Biochemist: The target is a YCII-related domain-containing protein from Peptoniphilus: MNSYLIIGNLKKNKELDEDFEKILEEHLNYHENEVDLGNLIISGPKDDGGGIGIYLGDDVKDFCDNDPLVLEGYLEYQITKFYPNTINKNLIELFIQ

The starting minibinder is: SSQEEANLLAGGSDNPRKRRIALFLFKKIYRLVEEGRLTERLIDLIRQQFRKGGATEYLEEFERVKDDKEALLEFLEEVVEALERLQ

Here is the predicted structure of the unmutated complex.
């Protein structure tokens, strides 16, 4: 199973308007559901806006493309495959499933 | 109606985005069940999705079939088809 770093950046040409807060709530629920499905290991906001996460499996592009914030034009993702060669032993089980 | 049914499955909203997301969610659920990966966490996710939409009859059927893999897959196929009819 392949491991991916996903980096979400707020799009420069989109104002964070009154609809953003509503779509943000949908985005958070979308991520929570993907954690429950076992595909999204972790995600959270980063200091410069947008977010970052670790995703397992080949559905990563479809996951990113259907994020409510992406669909509404607020966010875009960069997806980078990585190899988790060094990992805290308490987290190993999350990556070998 | 087809519209009302799809809205129930999508969390009770007449919102094309939410219906599309629900469709992808149930397709992923189908795949996990097909692979034998129906965990308690996944069961709770399915319950929550139906409860949010007020999809009481779907929730009752899910509870009836969740322990029979083939019956559950058939049920999930019907859920996906109901969502697809409006796509």
């Amino acid at each position: 199973m392949n491991s991916y770093l996903i980096i979400g950046n707020l799009k420069k040409n989109k104002e964070l308007d009154e609809d953003f807060e509503k779509i943000l709530e949908e985005h958070l629920n979308y991520h929570e559901n993907e954690v429950d499905l076992g595909n999204l290991i972790i995600s959270g906001p980063k200091d410069d806006g947008g977010g970052i996460g670790i995703y397992l499996g080949d559905d990563v592009k479809d996951f990113c493309d259907n994020d409510p914030l992406v669909l509404e034009g607020y966010l875009e993702y960069q997806i980078t495959k990585f190899y988790p060669n060094t990992i805290n032993k308490n987290l190993i089980e999350l990556f070998i499933q | 109606s087809s519209q009302e049914e799809a809205n129930l499955l999508a969390g009770g909203s007449d919102n094309p985005r939410k219906r599309r997301i629900a469709l992808f969610l149930f397709k992923k659920i189908y795949r996990l069940v097909e692979e034998g990966r129906l965990t308690e966490r996944l069961i709770d996710l399915i319950r929550q999705q139906f409860r949010k939409g007020g999809a009481t009859e779907y929730l009752e059927e899910f509870e009836r079939v969740k322990d029979d893999k083939e019956a559950l897959l058939e049920f999930l196929e019907e859920v996906v088809e109901a969502l697809e009819r409006l796509q």

Structural biologist: All structures here, and all verdicts on binding, are computed rather than measured.

Biochemist: Binder Gln48, in helix 3, has no lasting contact with the target. How does Q48R fare?

Structural biologist: It is predicted to fare better. Arg48 forms a salt bridge with target Asp36, probably helped by its added length and positive charge. This variant becomes the parent, the design that further swaps build on.

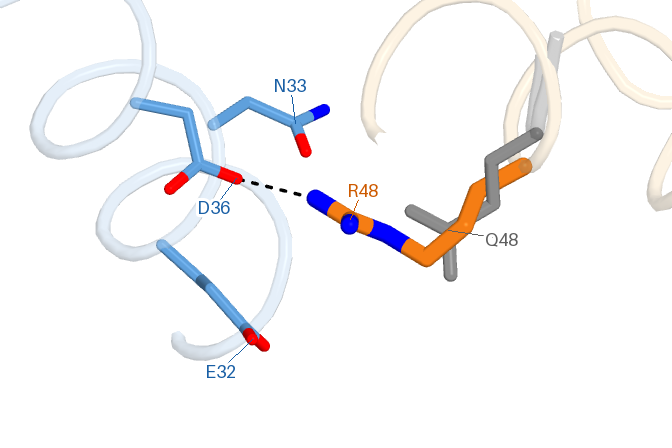
Q48R near target Glu32, Asn33 and Asp36, with the old side chain gray, the new one orange and target residues blue. The close-ups each come from a single predicted structure, whose polar contacts are dashed; only those that persist from model to model count as bonds in the text.

Biochemist: Binder Leu42, also in helix 3, only grazes target Leu37. What does L42Y do to affinity?

Structural biologist: Predicted affinity decreases sharply, so the parent stays. No reliable bound arrangement emerges; perhaps tyrosine is too bulky here.

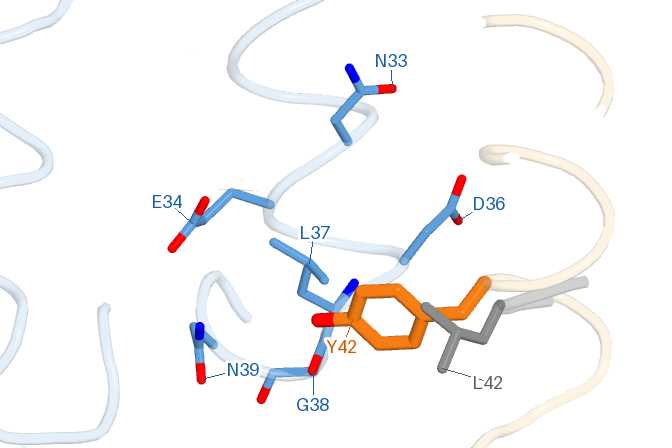
L42Y laid onto the parent's pose, near target Asp36, Leu37 and Asn39.

Biochemist: Binder Ile21, in helix 2, rests against target Tyr30 and Pro68. Would I21L leave binding unaffected?

Structural biologist: No, modelled binding drops steeply. Leucine meets the same partners, and binder Arg41 gains packing against target Asp36, but binder Arg17 and Lys28 lose their contacts with target Leu71 and Asp59, respectively. The different branching may shift how the helix sits.

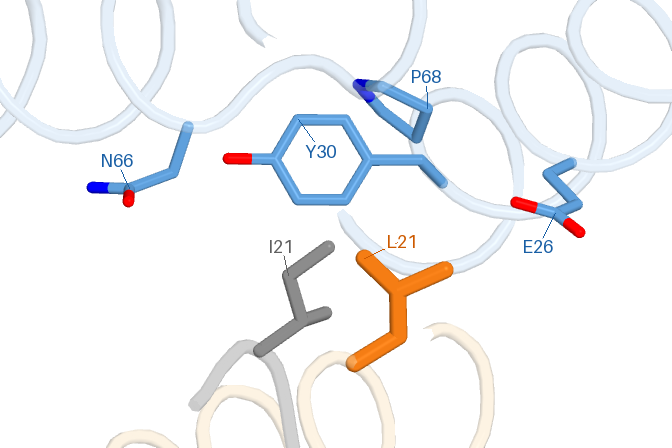
I21L beside target Glu26, Tyr30, Asn66 and Pro68.

Biochemist: Back at binder Leu42, with its glancing touch on target Leu37, how does binding shift with L42I?

Structural biologist: It shifts upward in the prediction, making this the parent. Ile42 settles against Leu37, and binder Arg41 against target Asp36, though binder Lys28 leaves target Asp59. Branching nearer the backbone seems to put hydrophobic surface where Leu37 can meet it, without added bulk.

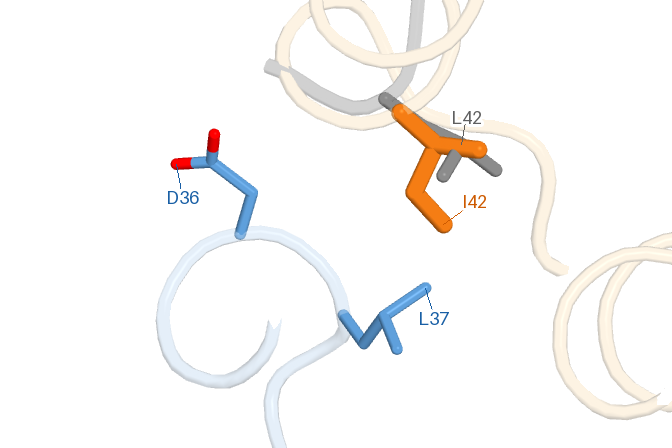
L42I beside target Asp36 and Leu37.

Biochemist: In this parent, binder Ile21 still lies against target Tyr30 and Pro68. How does I21L fare here?

Structural biologist: It is predicted to fare worse. Leucine keeps those partners, while binder Arg17 gains target Ile23 and binder Phe24 gains Tyr30. However, Arg17 loses target Leu71 and its salt bridge to target Glu72, and binder Lys18 loses its bridge to target Glu26. In both backgrounds, isoleucine's shape appears to keep its neighbours aligned.

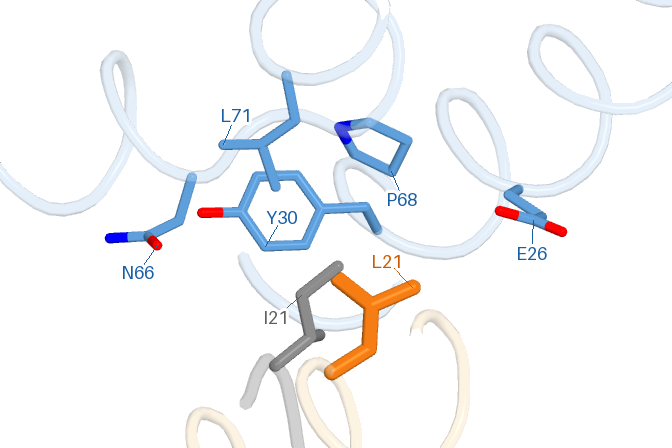
I21L among target Glu26, Tyr30, Asn66, Pro68 and Leu71.

Biochemist: Arg37, in a binder loop, hydrogen-bonds to target Gln97. What is the effect of R37H?

Structural biologist: Computed affinity decreases. Histidine makes no stable contact with the target, probably because it cannot reach Gln97.

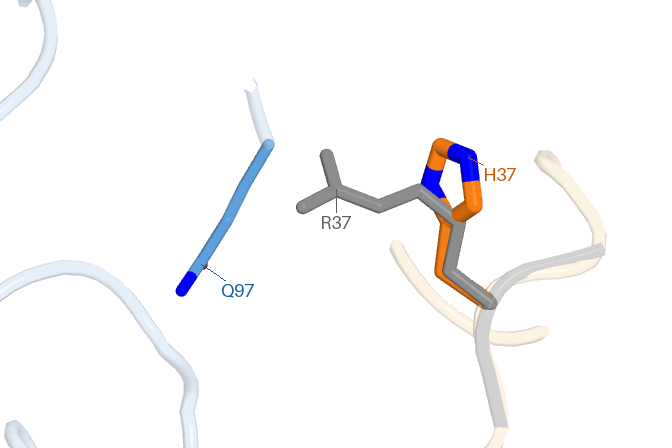
R37H near target Gln97.

Biochemist: Would R37G, replacing that same partner of target Gln97, leave binding unchanged?

Structural biologist: No, binding is expected to fall a long way. Glycine also loses the contact, and its flexibility may loosen the loop, which could explain the larger penalty. The binder keeps Arg37.

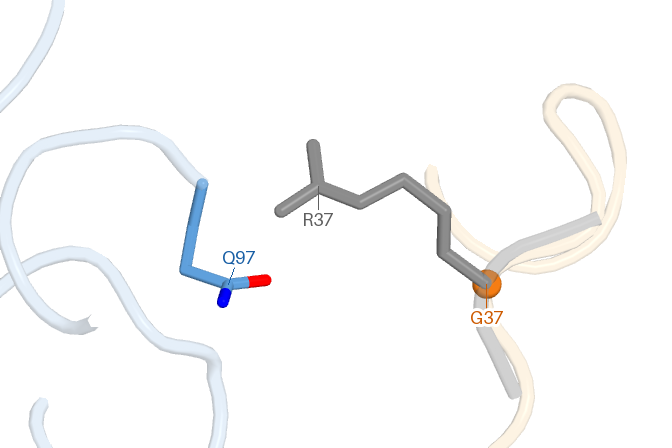
R37G near target Gln97.

Biochemist: Binder Leu45, in helix 3, nestles against target Asn33, Asp36 and Leu37. How does binding shift, if at all, with L45W?

Structural biologist: Predicted binding shifts far downward, and the binder can no longer be placed with confidence. Tryptophan is probably too large for the space leucine fills.

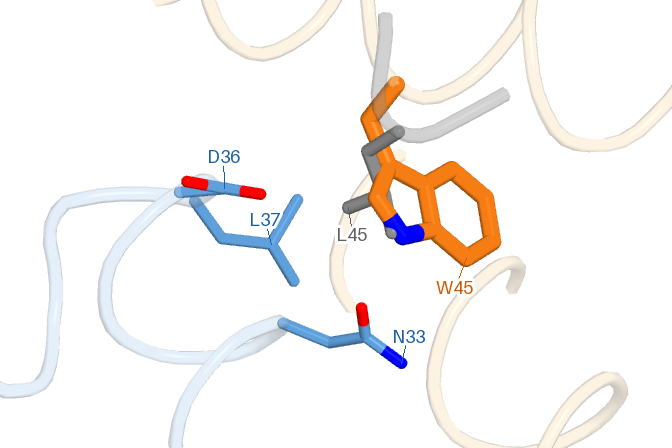
L45W beside target Asn33, Asp36 and Leu37.

Biochemist: Binder Leu32, in helix 2, leans on target Leu37. How does L32K compare with the parent?

Structural biologist: It fares better in the prediction and is carried forward. Lys32 still lies against Leu37 and adds hydrogen bonds to that residue's backbone and to target Asn39. Binder Lys28 also gains packing against target Glu34. Lysine's carbon chain apparently stands in for leucine while its amino group reaches polar partners.

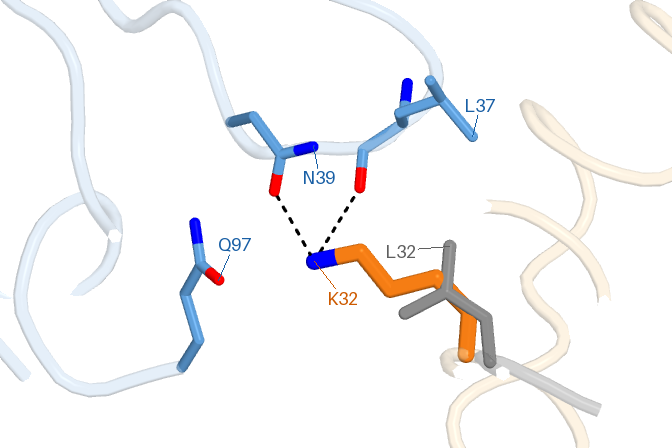
L32K near target Leu37, Asn39 and Gln97.

Biochemist: Binder Lys18, in helix 2, forms a salt bridge with target Glu26. What does K18I do to affinity?

Structural biologist: Predicted affinity decreases. Isoleucine still touches Glu26 but cannot pair with its charge, which likely accounts for the loss.

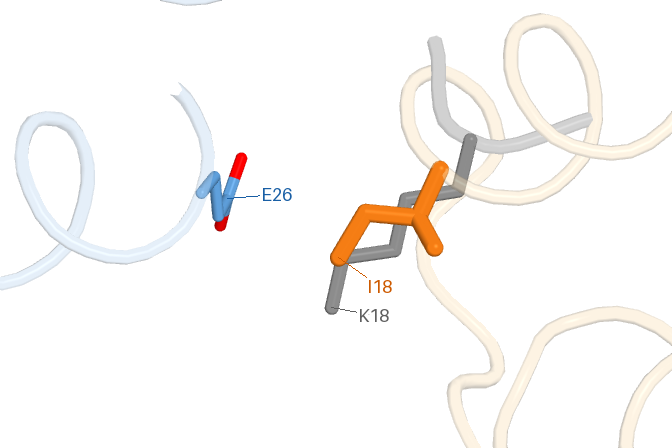
K18I beside target Glu26.

Biochemist: Binder Lys28, in helix 2, lies along target Glu34 and Leu37 and forms a salt bridge with Glu34. Would K28H leave binding unaffected?

Structural biologist: No, computed binding drops heavily. There is no trustworthy pose to inspect, but a shorter, mostly neutral ring would plausibly lack both the reach and the charge for Glu34.

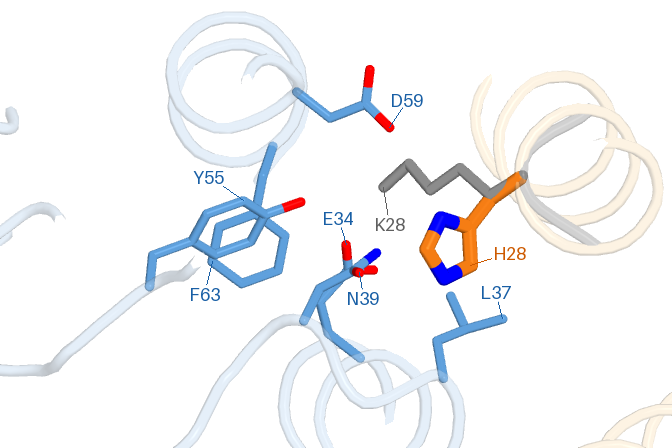
K28H laid onto the parent's pose, near target Glu34, Leu37, Tyr55 and Asp59.

Biochemist: Binder Lys52, in helix 3, just brushes target Asn29. Does binding shift with K52E?

Structural biologist: It shows no clear predicted shift, and the parent stays. Glu52 has no persistent target contact, so the position seems too peripheral for charge reversal to matter.

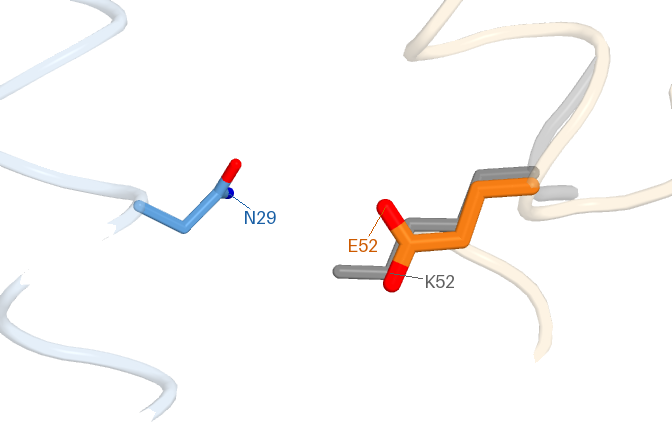
K52E near target Asn29.

Biochemist: Returning to binder Leu45, against target Asn33, Asp36 and Leu37, how does L45F fare?

Structural biologist: It is predicted to fare much worse. Phenylalanine retains only Asn33, and binder Arg48 loses a hydrogen bond it makes to that residue in the parent. Binder Phe24 and Ile29 pick up target Asp62 and Leu37, respectively, without making up the difference. Together with tryptophan, this suggests that aromatic rings fit poorly here.

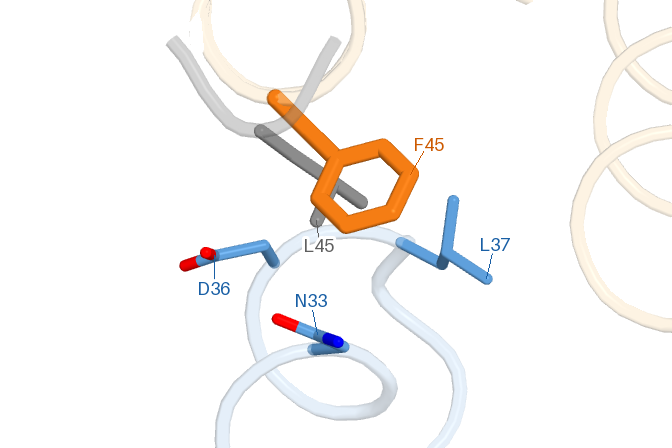
L45F beside target Asn33, Asp36 and Leu37.

Biochemist: Binder Arg41, in helix 3, presses against target Asp36 and forms a salt bridge with it. How does R41I affect affinity?

Structural biologist: Modelled affinity decreases. Ile41 touches Asp36 without the bridge, binder Leu25 loses target Leu37, and binder Arg48 loses its bond to target Asn33. A short, hydrophobic side chain probably suits this acidic spot less well.

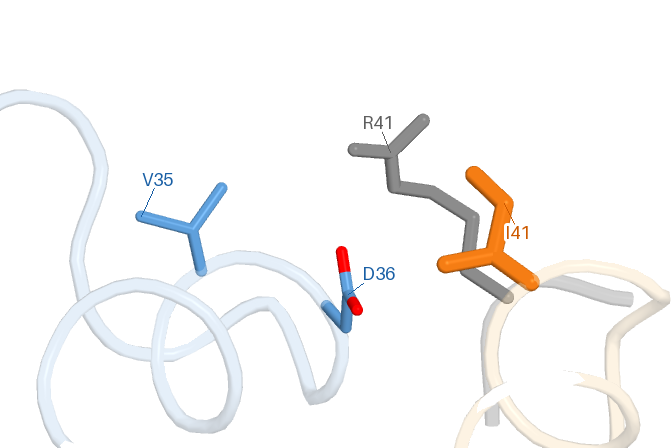
R41I near target Val35 and Asp36.

Biochemist: Would R41K, at that same contact with target Asp36, leave binding unaffected?

Structural biologist: Yes, predicted binding is essentially unaffected, and Arg41 stays. Lysine also touches Asp36 without a salt bridge, so the bridge itself appears dispensable. A long, positive side chain may be enough.

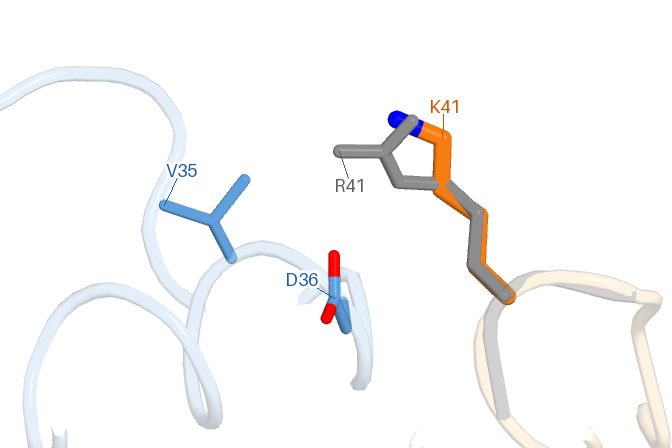
R41K near target Val35 and Asp36.

Biochemist: Binder Arg48 hydrogen-bonds to target Asn33 and pairs with the charge of target Asp36. How does binding shift with R48Q?

Structural biologist: It shifts downward in the prediction. The restored glutamine holds neither partner, and binder Leu45 loses Asp36 too. That supports the idea that arginine's reach and charge matter here.

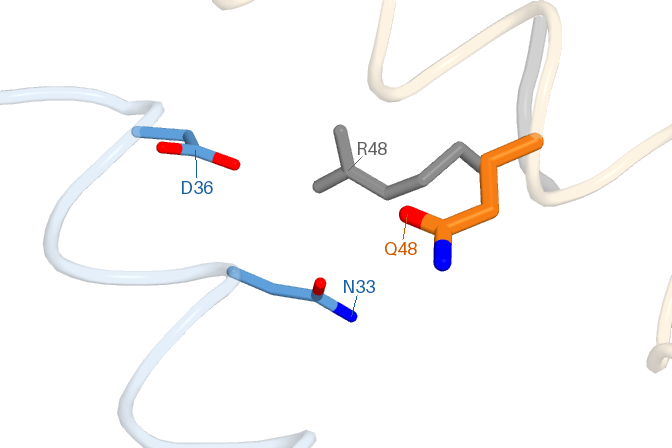
R48Q near target Asn33 and Asp36.

Biochemist: Binder Arg20, in helix 2, hydrogen-bonds to target Asn66. How does R20H fare?

Structural biologist: It is predicted to fare about equally, so the parent is unchanged. Histidine keeps the bond, and binder Phe24 gains contact with target Asp62. Hydrogen bonding seems more relevant here than a full positive charge.

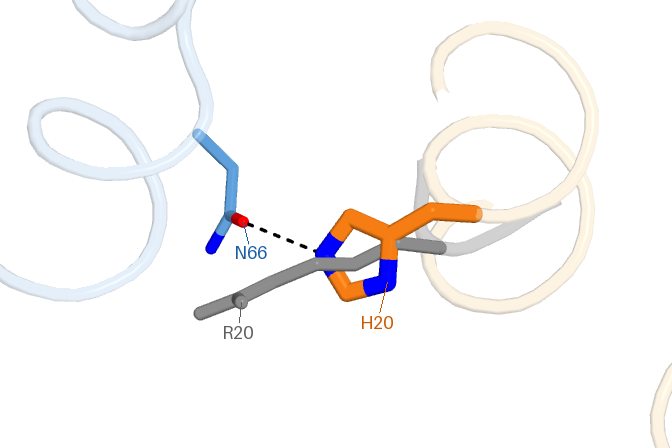
R20H beside target Asn66.

Biochemist: Binder Phe24, in helix 2, sits against target Asn66. What is the effect of F24G?

Structural biologist: Predicted affinity increases, and this becomes the parent. Glycine makes no lasting target contact, so the contacts do not explain the gain. Removing the ring might relieve crowding, but that is a guess.

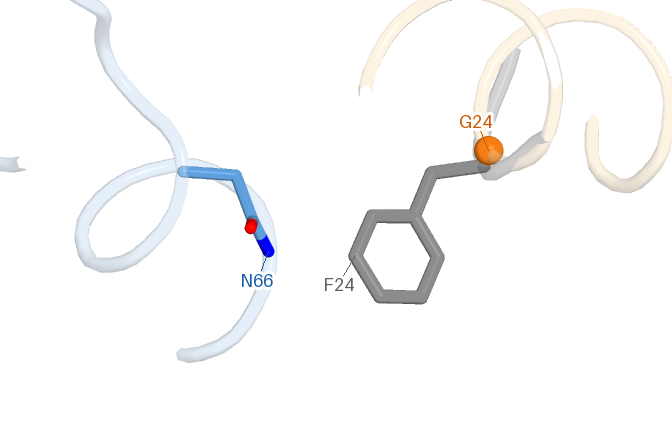
F24G near target Asn66.

Biochemist: Binder Lys28 now touches target Glu34, Leu37 and Asp59, keeping its salt bridge to Glu34. Would K28N leave binding unchanged?

Structural biologist: No, binding is expected to drop. Asparagine retains only Leu37. As with histidine, the likely problem is too little length and charge for the acidic partners.

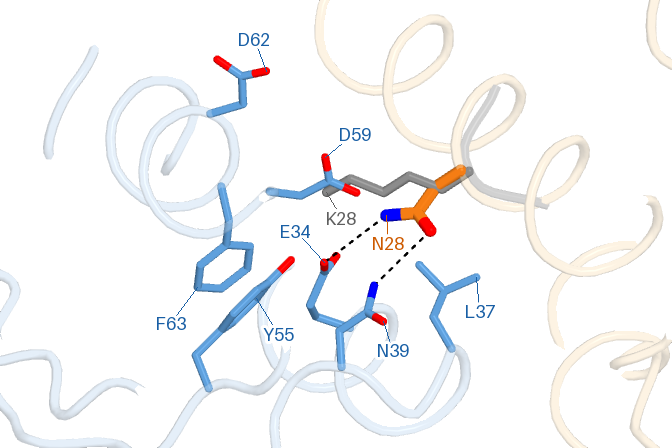
K28N among target Glu34, Leu37, Tyr55, Asp59 and Phe63.

Biochemist: Which design ranks highest overall?

Structural biologist: The one carrying Q48R, L42I, L32K and F24G. It ranks far above the start, with a confidently predicted interface. Its sequence is: SSQEEANLLAGGSDNPRKRRIALGLFKKIYRKVEEGRLTERIIDLIRRQFRKGGATEYLEEFERVKDDKEALLEFLEEVVEALERLQ

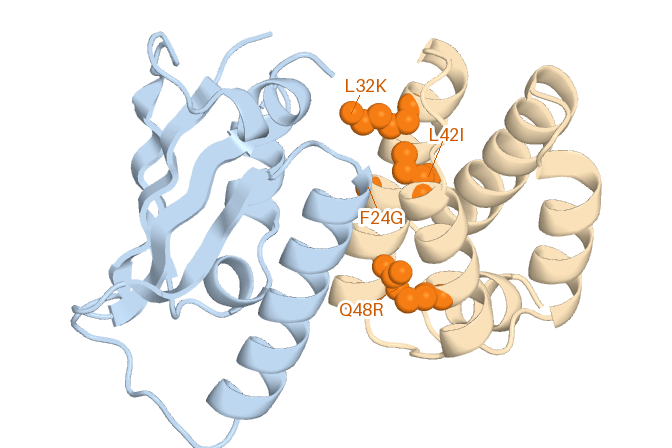
The final complex, with the target pale blue, the binder pale orange and side chains that differ from the start as orange spheres.

Biochemist: What does this target want from a binder?

Structural biologist: The predictions favor closely fitted aliphatic side chains surrounded by positive ones, mainly on binder helices 2 and 3. Binder Leu25, Ile42 and Leu45 gather around target Leu37, while binder Ile21 fits against target Tyr30 and Pro68.

For the target's acidic residues, they favor long, basic binder side chains: Arg17 for Glu26 and Glu72, Lys18 for Glu26, Lys28 for Glu34, Arg31 for Asp59, and Arg48 plus arginine or lysine at 41 for Asp36. Binder Arg17, Leu25 and Arg31 are never swapped, so their roles rest on modelled contacts alone.

The favored hydrogen bonds run from binder Lys32 to target Asn39 and the Leu37 backbone, from binder Arg37 to target Gln97, and from arginine or histidine at binder position 20 to target Asn66. Glycine is preferred to phenylalanine at binder position 24, while 52 tolerates either charge. In the binder, the predictions argue against aromatic rings at 42 and 45, leucine at 21, and shorter, uncharged replacements at 18, 28, 37, 41 and 48.